# Fitting a minibinder to HypA

An exposed strand edge and a nonpolar patch ask different things of a binder. The edge offers backbone hydrogen bonds, which need precise alignment, while the patch needs side chains of the right size and shape to cover it. This site on the hydrogenase maturation factor HypA from Clostridia presented both, with charged residues nearby.

Target sequence: MQSVVNIVEREAARCGHVRVEAIKLRVGELSGIMPECLREFFPIAAAGTAAEGARLDIEPLPARISCPDCGYDGPPSGTECPGCGGYGFRLTAGREFYVESMEVE

Starting minibinder, 73 residues: GKLSLRYEPGKFKSKGAEVVEEDGNYYLRYKGNTIKAKNKAAAFAMLILLAIAEFNEEEKERLIKKFKEFNEQ

A model of the two together, with the target as the first chain:
């Protein structure tokens, strides 16, 4: 799988010294990553780097399940499928954590 | 300008950097360094910063030193 690093490398070569103004993050509600912790730590860690002072735009992503037994597709509700009461469903969204875009100068 | 990208820290190796979980703790491993993070968010934030600094070895070294200072003790 090709990483985002190759894309950043290409853009950095075109622009020289890249400065990051904003970072858009998508954070799943079941990712185990608390947005408040990101907002607290990131500025401290980014000081003195290309990302110093960058705005963090954090968009939470809701959890979703899919049940192959009854066809339910939607938010989870407790420990059972809301459509059939079974346990055969799987999580299809909610564990994501990724950078969607950056604003650079 | 805006860079449209999709970078998923922790799911794919980021050129010698990874976050590992052991006994409920999170660690950043990078070029022979293993540093305990205060929480999952701190470890993954560092992966993002290291990816941004991919071609600036001086900046990466400063990031690792700073991470050690803030997350150890």
């Amino acid at each position: 799988m090709q990483s985002v690093v190759n894309i950043v490398e290409r853009e950095a070569a075109r622009c020289g010294h890249v400065r990051v103004e904003a970072i858009k993050l998508r954070v799943g509600e079941l990712s185990g990553i608390m947005p408040e912790c990101l907002r607290e730590f990131f500025p401290i860690a980014a000081a003195g780097t290309a990302a110093e002072g960058a705005r963090l735009d954090i968009e939470p992503l809701p959890a979703r399940i899919s049940c192959p037994d009854c066809g339910y597709d939607g938010p989870p509700s407790g420990t059972e499928c809301p459509g059939c009461g079974g346990y055969g469903f799987r999580l299809t969204a909610g564990r994501e954590f990724y950078v969607e875009s950056m604003e650079v100068e | 300008g805006k860079l449209s990208l999709r970078y998923e820290p922790g799911k794919f190796k980021s050129k010698g950097a990874e976050v590992v979980e052991e006994d409920g703790n999170y660690y950043l491993r990078y070029k022979g360094n293993t540093i305990k993070a205060k929480n999952k968010a701190a470890a993954f934030a560092m992966l993002i910063l290291l990816a941004i600094a991919e071609f600036n070895e001086e900046e990466k070294e400063r990031l690792i030193k700073k991470f050690k200072e803030f997350n150890e003790q």

The binder's first strand paired with the target strand running from Phe97 to Glu105, and its two helices lay across the surface around target Phe41. Each mutant was made from the best design so far, called the working design, and compared with it. All structures and binding effects here came from computation, and none was measured.

## 1. Arg6Val/Glu54Lys

The predicted effect of Arg6Val/Glu54Lys on binding was unfavorable. Binder Arg6, in the first strand, had rested against target Tyr98, and loop residue Glu54 against target Val5. The replacements removed one charge and reversed another, but the mutant could not be placed reliably on the target, so the cause stayed open.

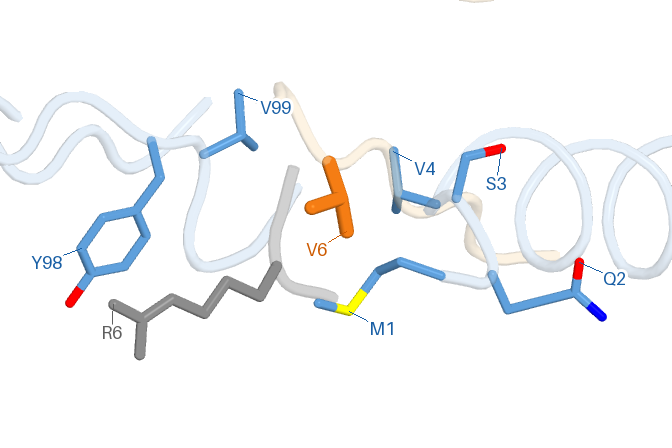
Arg6Val overlaid on the earlier pose near target Tyr98 and Val99, with the old side chain gray, the new one orange and target residues blue. Throughout, dashed lines are the polar contacts of just the one model drawn; the text goes by what most predictions agree on, which may be fewer bonds.

## 2. Ala41Arg/Phe55Leu

Ala41Arg/Phe55Leu was expected to leave the binder less able to bind HypA. Ala41, in the binder's first helix, had sat against target Cys37 and Leu38, while loop residue Phe55 touched target Glu9. No dependable complex emerged. A long, charged arginine may not have fitted where a methyl group had been, though the leucine could also have contributed.

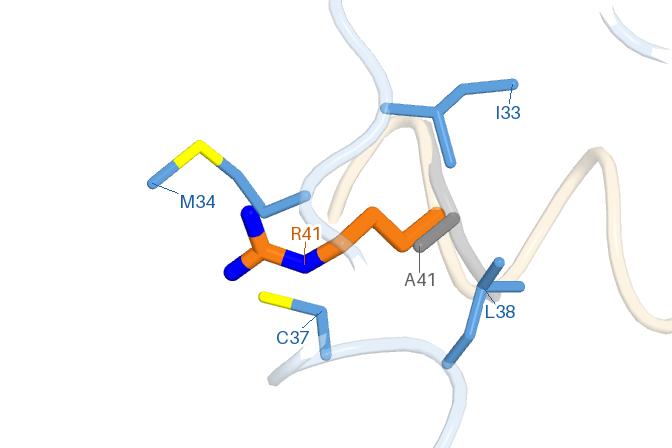
Ala41Arg overlaid on the earlier pose, beside target Cys37 and Leu38.

## 3. Leu5His/Glu54Phe

Relative to the working design, Leu5His/Glu54Phe was predicted to disfavor complex formation. Binder Leu5 had contacted target Val4 and Val99 and shared a backbone hydrogen bond with target Glu100. The more polar histidine plausibly suited those valines less well. Its position was uncertain, however, as was that of the ring replacing Glu54 near target Val5.

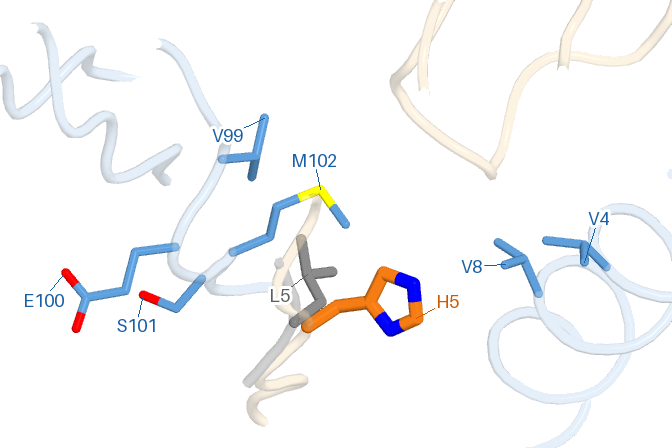
Leu5His with target Val4, Val99 and Glu100.

## 4. Tyr7Met/Phe67Glu/Asn71Tyr

In the Tyr7Met/Phe67Glu/Asn71Tyr mutant, modelled recognition of HypA was poorer than in the working design. Binder Tyr7 had lain against target Val4 and Val99. In the second helix, Phe67 had met target Phe41, while Asn71 had no lasting partner. The new contacts were unresolved, but trading an aromatic neighbor of target Phe41 for a charge was one plausible cost.

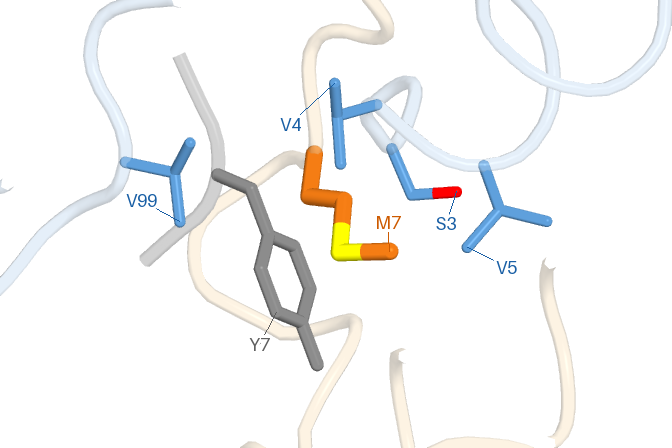
Tyr7Met superimposed on the earlier pose, near target Val4 and Val99.

## 5. Glu8Gln/Ile52Met

Glu8Gln/Ile52Met had an unfavorable computed effect on binding. Binder Glu8 had touched target Tyr98 from a loop, and Ile52 had reached target Val20 and Met102 from the first helix. Both replacements were chemically mild, and with no trustworthy structure for the mutant, the contacts did not explain the loss.

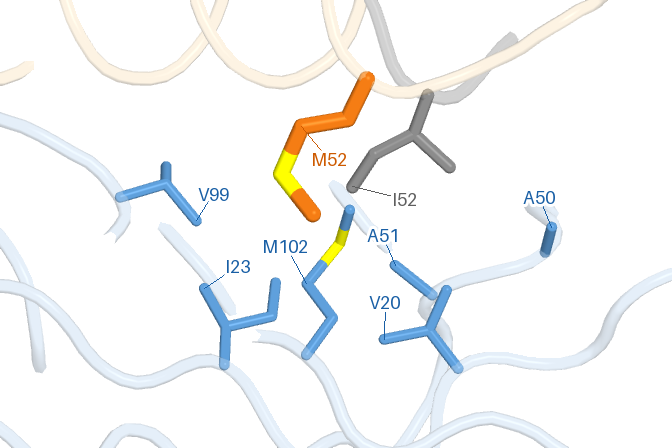
Ile52Met overlaid on the earlier pose, near target Val20 and Met102.

## 6. Ile48Trp/Phe55Arg/Lys66Phe

The Ile48Trp/Phe55Arg/Lys66Phe mutant was predicted to be less able to bind. Binder Ile48 had nestled against target Phe97 and Val99, Phe55 had touched target Glu9, and Lys66 had hydrogen-bonded to the backbone of target Ile44, Ala45 and Ala47. The mutant's placement was unclear. Tryptophan may have been too bulky, and a phenylalanine side chain could not donate lysine's hydrogen bonds.

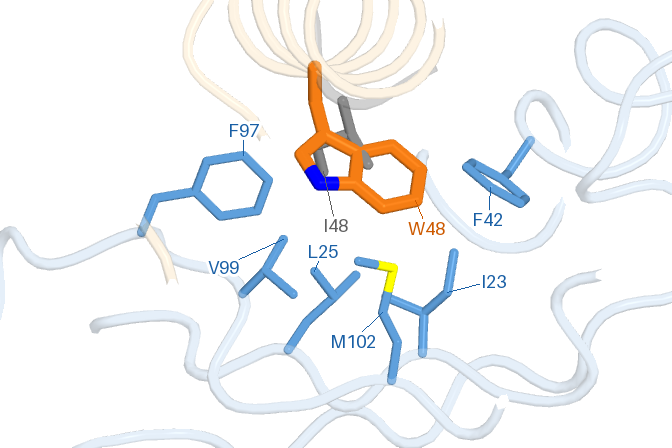
Ile48Trp superimposed on the earlier pose, among target Ile23, Phe97 and Val99.

## 7. Tyr7Phe/Ala45Ile

Compared with the working design, still the starting sequence, Tyr7Phe/Ala45Ile seemed in the models to favor complex formation. In the binder's first helix, Ala45 had touched only target Phe41, whereas isoleucine also reached target Leu38 and Phe42. Binder Phe7 stayed against target Val99 but lost the backbone bond to it and the contact with target Val4. Binder Phe12 and Leu49 let go of target Met1 and Phe42, respectively.

Fuller coverage of the nonpolar patch probably outweighed these losses, although neither replacement was tested alone. Both were carried forward.

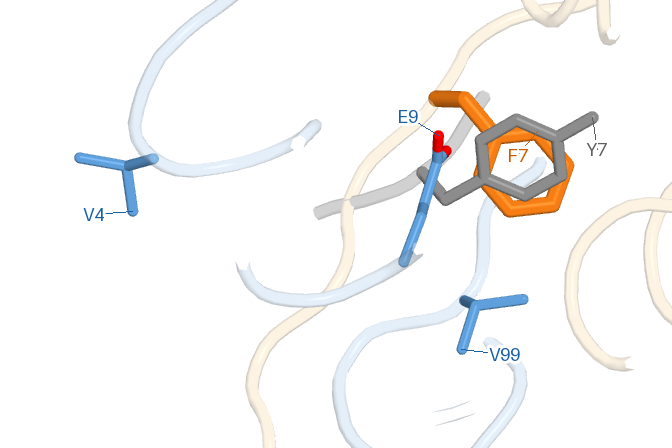
Tyr7Phe with target Val4, Glu9 and Val99.

## 8. Leu3Arg/Ile48Leu

With Leu3Arg/Ile48Leu, predicted recognition of HypA was greatly improved over the working design. The binder shifted, and its first strand changed partners. Position 3 gave up contact with target Val8 and moved its backbone hydrogen bond from target Met102 to Val104, taking over from binder Gly1. Binder Leu5 now bonded to the backbone of target Met102, and Phe7 to that of target Glu100. In the helix, position 48 exchanged target Val99 for Ile23.

The new alignment may have seated strand and helix better together, but the credit could not be divided. Both replacements entered the working design.

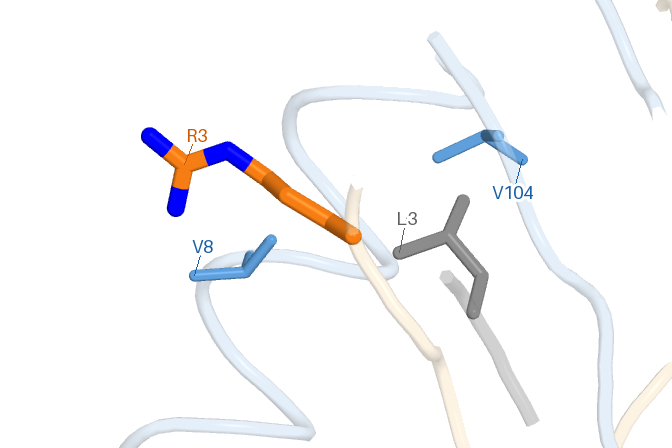
Leu3Arg near target Val8 and Val104, with the old binder laid onto the new pose.

## 9. Ala41Met/Ala42Leu/Glu54Ser

The computed effect of Ala41Met/Ala42Leu/Glu54Ser on binding was strongly unfavorable. Binder Ala41 had fitted against target Cys37 and Leu38, and Ala42 against target Phe41, while Glu54 only grazed target Ala13. No reliable arrangement was found. Enlarging two adjacent alanines may have held the helix away from the target.

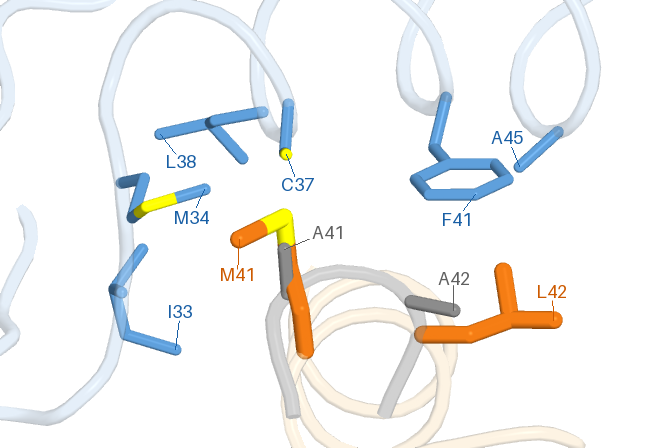
Ala41Met/Ala42Leu with target Cys37, Leu38 and Phe41.

## 10. Ser4Ile/Ile45Phe/Arg62Ser

Ser4Ile/Ile45Phe/Arg62Ser was expected to leave the binder far less able to bind. Binder Ser4 had brushed target Met102, Ile45 had sat among target Leu38, Phe41 and Phe42, and Arg62 had hydrogen-bonded to the backbone of target Gly48. Crowding by a rigid ring and loss of the arginine's bond were both plausible causes, but the mutant's structure was too uncertain to choose between them.

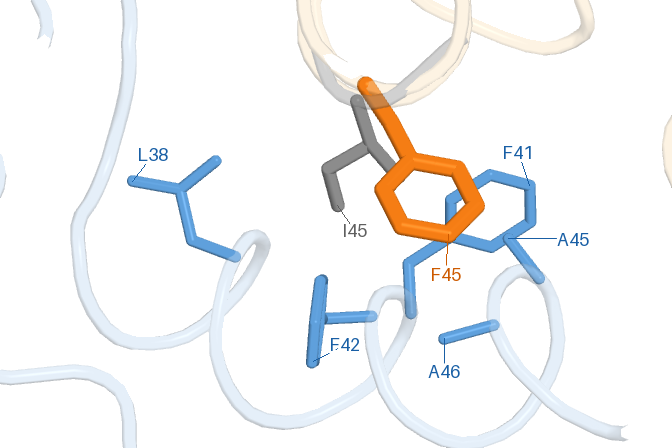
Ile45Phe overlaid on the earlier pose, among target Leu38, Phe41 and Phe42.

## 11. Arg3Met/Leu5Val

Relative to the working design, Arg3Met/Leu5Val was computed to disfavor complex formation. Both positions kept their backbone bonds, to target Val104 and Met102, but the binder shifted. The new side chains touched target Ile7, position 5 lost its contact with target Val104, and binder Glu59 gained one with target Thr49. Side chains therefore seemed to matter even with those backbone bonds intact. The mutant was set aside.

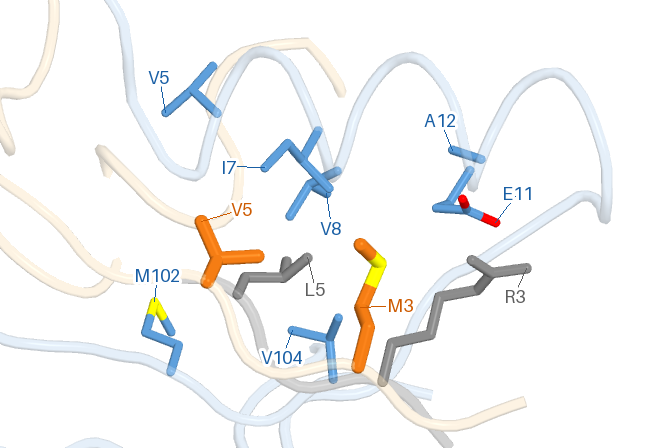
Arg3Met/Leu5Val with target Ile7, Met102 and Val104.

## 12. Glu8Asp/Phe55Tyr

In the Glu8Asp/Phe55Tyr mutant, predicted recognition was poorer than in the working design. Binder position 8 had no lasting contact before or after. Phe55 had leaned on target Ala13 and Arg14, whereas tyrosine found no stable partner. Binder Met46 gained target Phe41, but Phe7 lost its bond to target Glu100 and contact with target Ser101, and Phe12 left target Met102. This loosening along the strand may explain the decline.

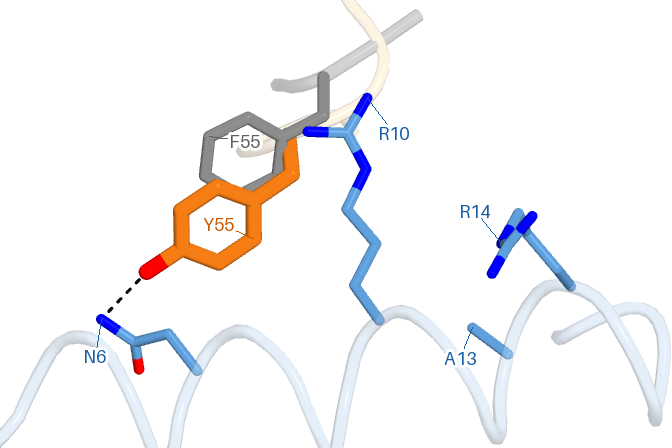
Phe55Tyr with target Asn6, Ala13 and Arg14.

## 13. Phe55Asp/Lys66Ser

Phe55Asp/Lys66Ser had a strongly unfavorable predicted effect on binding. It removed the binder ring beside target Ala13 and Arg14, along with the lysine bonded to the backbone of target Ala45 and Ala47. An amino group suits the exposed carbonyls at a helix end, and serine was probably too short to substitute, although no convincing complex was available to check.

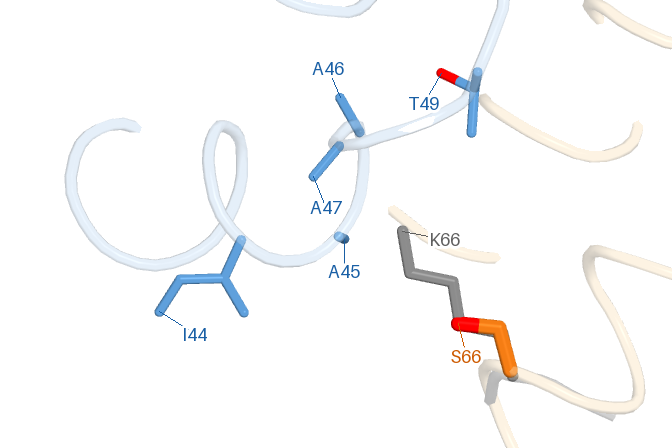
Lys66Ser superimposed on the earlier pose, near target Ala45 and Ala47.

## 14. Arg6Asn/Ala41Met/Phe44Leu

The Arg6Asn/Ala41Met/Phe44Leu mutant was modelled as much less able to bind. Binder Arg6 had formed a salt bridge with target Glu100, Ala41 had met target Cys37 and Leu38, and Phe44 had covered target Leu25, Ile33 and Phe97. The new geometry was unresolved. Neutral asparagine could not keep the salt bridge, and a larger residue at position 41 was again a suspect.

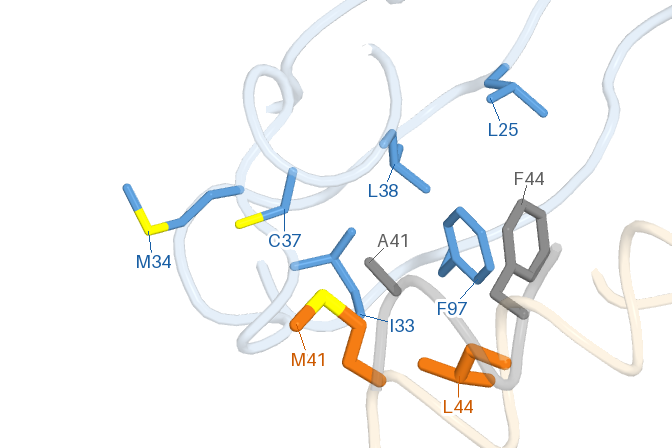
Ala41Met/Phe44Leu with target Ile33, Cys37, Leu38 and Phe97.

## 15. Ser14Glu/Phe44Glu/Phe55Tyr

Against the working design, Ser14Glu/Phe44Glu/Phe55Tyr was predicted to favor complex formation. Binder loop position 14 had no regular target contact in either form. Glu44 still touched target Ile33 and Phe97 but no longer Leu25, and Tyr55 left target Ala13 and Arg14 to hydrogen-bond with target Asn6. Binder Met46 gained target Phe41, while Lys40 and Ile52 lost target Gly32 and Val20, respectively.

The new hydrogen bond may have helped, but the same tyrosine had made none in mutant 12, so any benefit depended on context. The contacts did not explain why glutamate would suit nonpolar neighbors. All three replacements were kept.

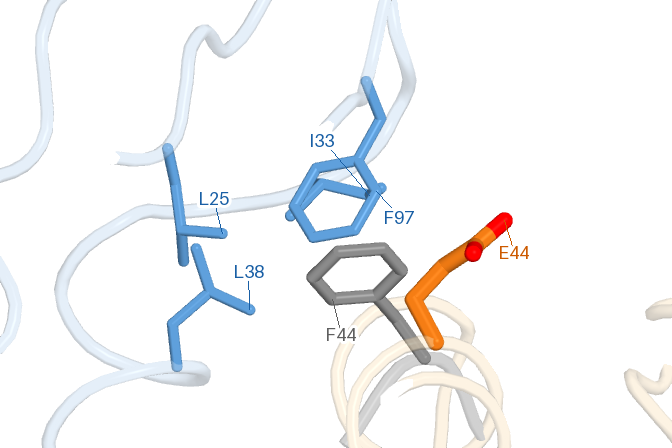
Phe44Glu with target Leu25, Ile33 and Phe97.

## 16. Glu59Tyr/Lys66Arg

With Glu59Tyr/Lys66Arg, computed recognition was far poorer than in the working design. Binder Glu59 had only skimmed target Thr49, while Lys66 bonded to the backbone of target Ile44, Ala45 and Ala47. The mutant had no well-defined position. Arginine kept the charge, but its broad, flat tip may have fitted poorly, or the tyrosine may have intruded.

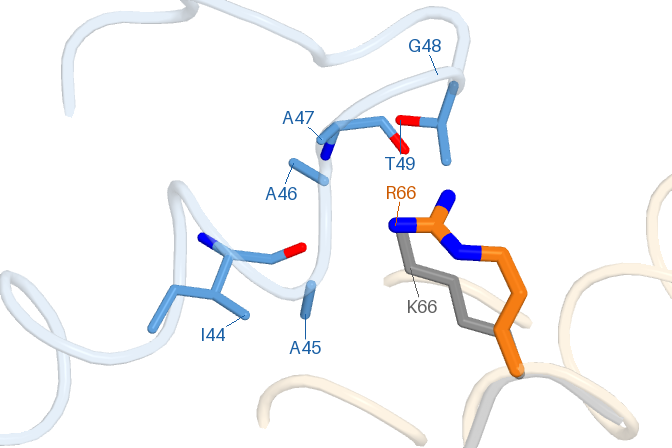
Lys66Arg overlaid on the earlier pose, near target Ile44, Ala45 and Ala47.

## 17. Glu54Ala/Tyr55Glu

The predicted effect of Glu54Ala/Tyr55Glu on binding was roughly neutral. Binder Ala54 kept the contact with target Glu9 while removing a negative charge beside it. Glu55, however, gave up the hydrogen bond to target Asn6 and brought a negative charge back near Glu9, so the changes may have cancelled. Binder Lys40 regained target Gly32, and Leu5 lost target Val8. The working design stayed unchanged.

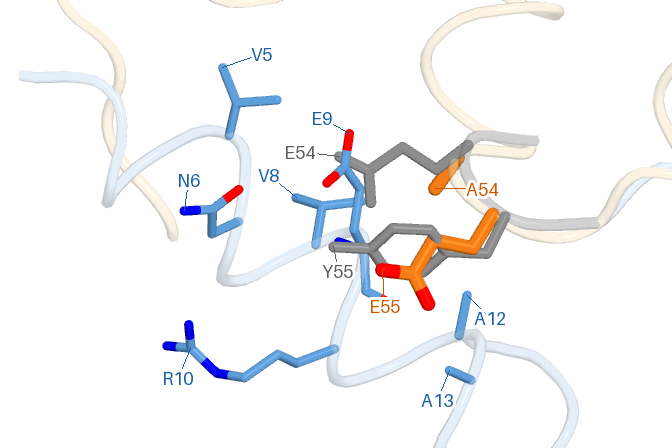
Glu54Ala/Tyr55Glu with target Asn6 and Glu9.

## 18. Arg3Val/Lys40Pro/Tyr55Phe

Arg3Val/Lys40Pro/Tyr55Phe was expected to leave the binder far less able to bind HypA. Binder Arg3 had formed a salt bridge with target Glu11, Lys40 a hydrogen bond to the backbone of target Ser31, and Tyr55 one to target Asn6. None of the new side chains could make these interactions, and proline might also have disturbed the helix. Without a reliable complex, the causes could not be separated.

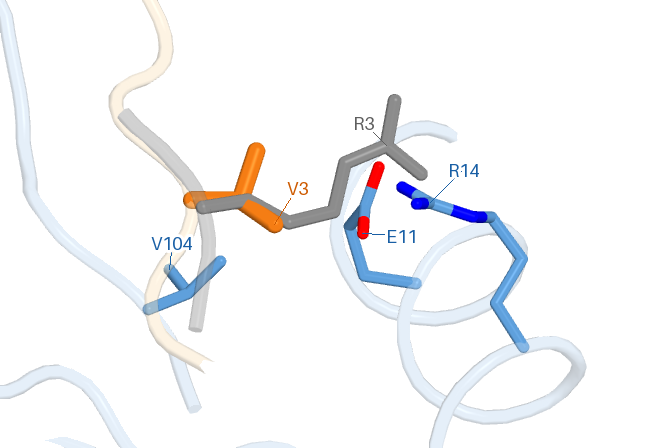
Arg3Val with target Glu11, Arg14 and Val104.

## What HypA wanted from a binder

The best design was mutant 15, whose predicted binding was far better than that of the start. It carried Leu3Arg/Tyr7Phe/Ser14Glu/Phe44Glu/Ala45Ile/Ile48Leu/Phe55Tyr, and its interface was modelled with confidence.

Final sequence: GKRSLRFEPGKFKEKGAEVVEEDGNYYLRYKGNTIKAKNKAAAEIMLLLLAIAEYNEEEKERLIKKFKEFNEQ

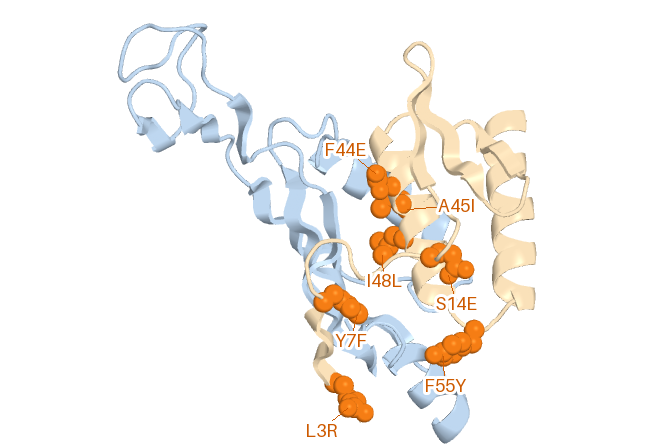
The whole final complex, with the target pale blue, the binder pale orange and side chains that differ from the start as orange spheres.

The predictions favored a binder strand whose positions 3, 5 and 7 paired with the backbone of target Val104, Met102 and Glu100. Leucine at 5 and phenylalanine at 7 supplied nonpolar contact, supported by binder Phe12, while arginines at 3 and 6 met target Glu11 and Glu100.

On the binder's first helix, they favored graded sizes: alanine at 41 and 42, isoleucine at 45 against target Leu38, Phe41 and Phe42, and leucine at 48 against target Ile23. Around this core they favored hydrogen-bond donors, with lysines at 40 and 66 reaching the target backbone and, in the final context, tyrosine at 55 reaching target Asn6. Position 44 did not have to be aromatic.

The predictions argued against enlarging binder positions 41 and 42, placing aromatic rings at 45 or 48, and replacing Leu5, Lys66 or the strand arginines. Because every mutant combined replacements, these preferences remained inferences, best supported where different replacements agreed, as at binder positions 41 and 66.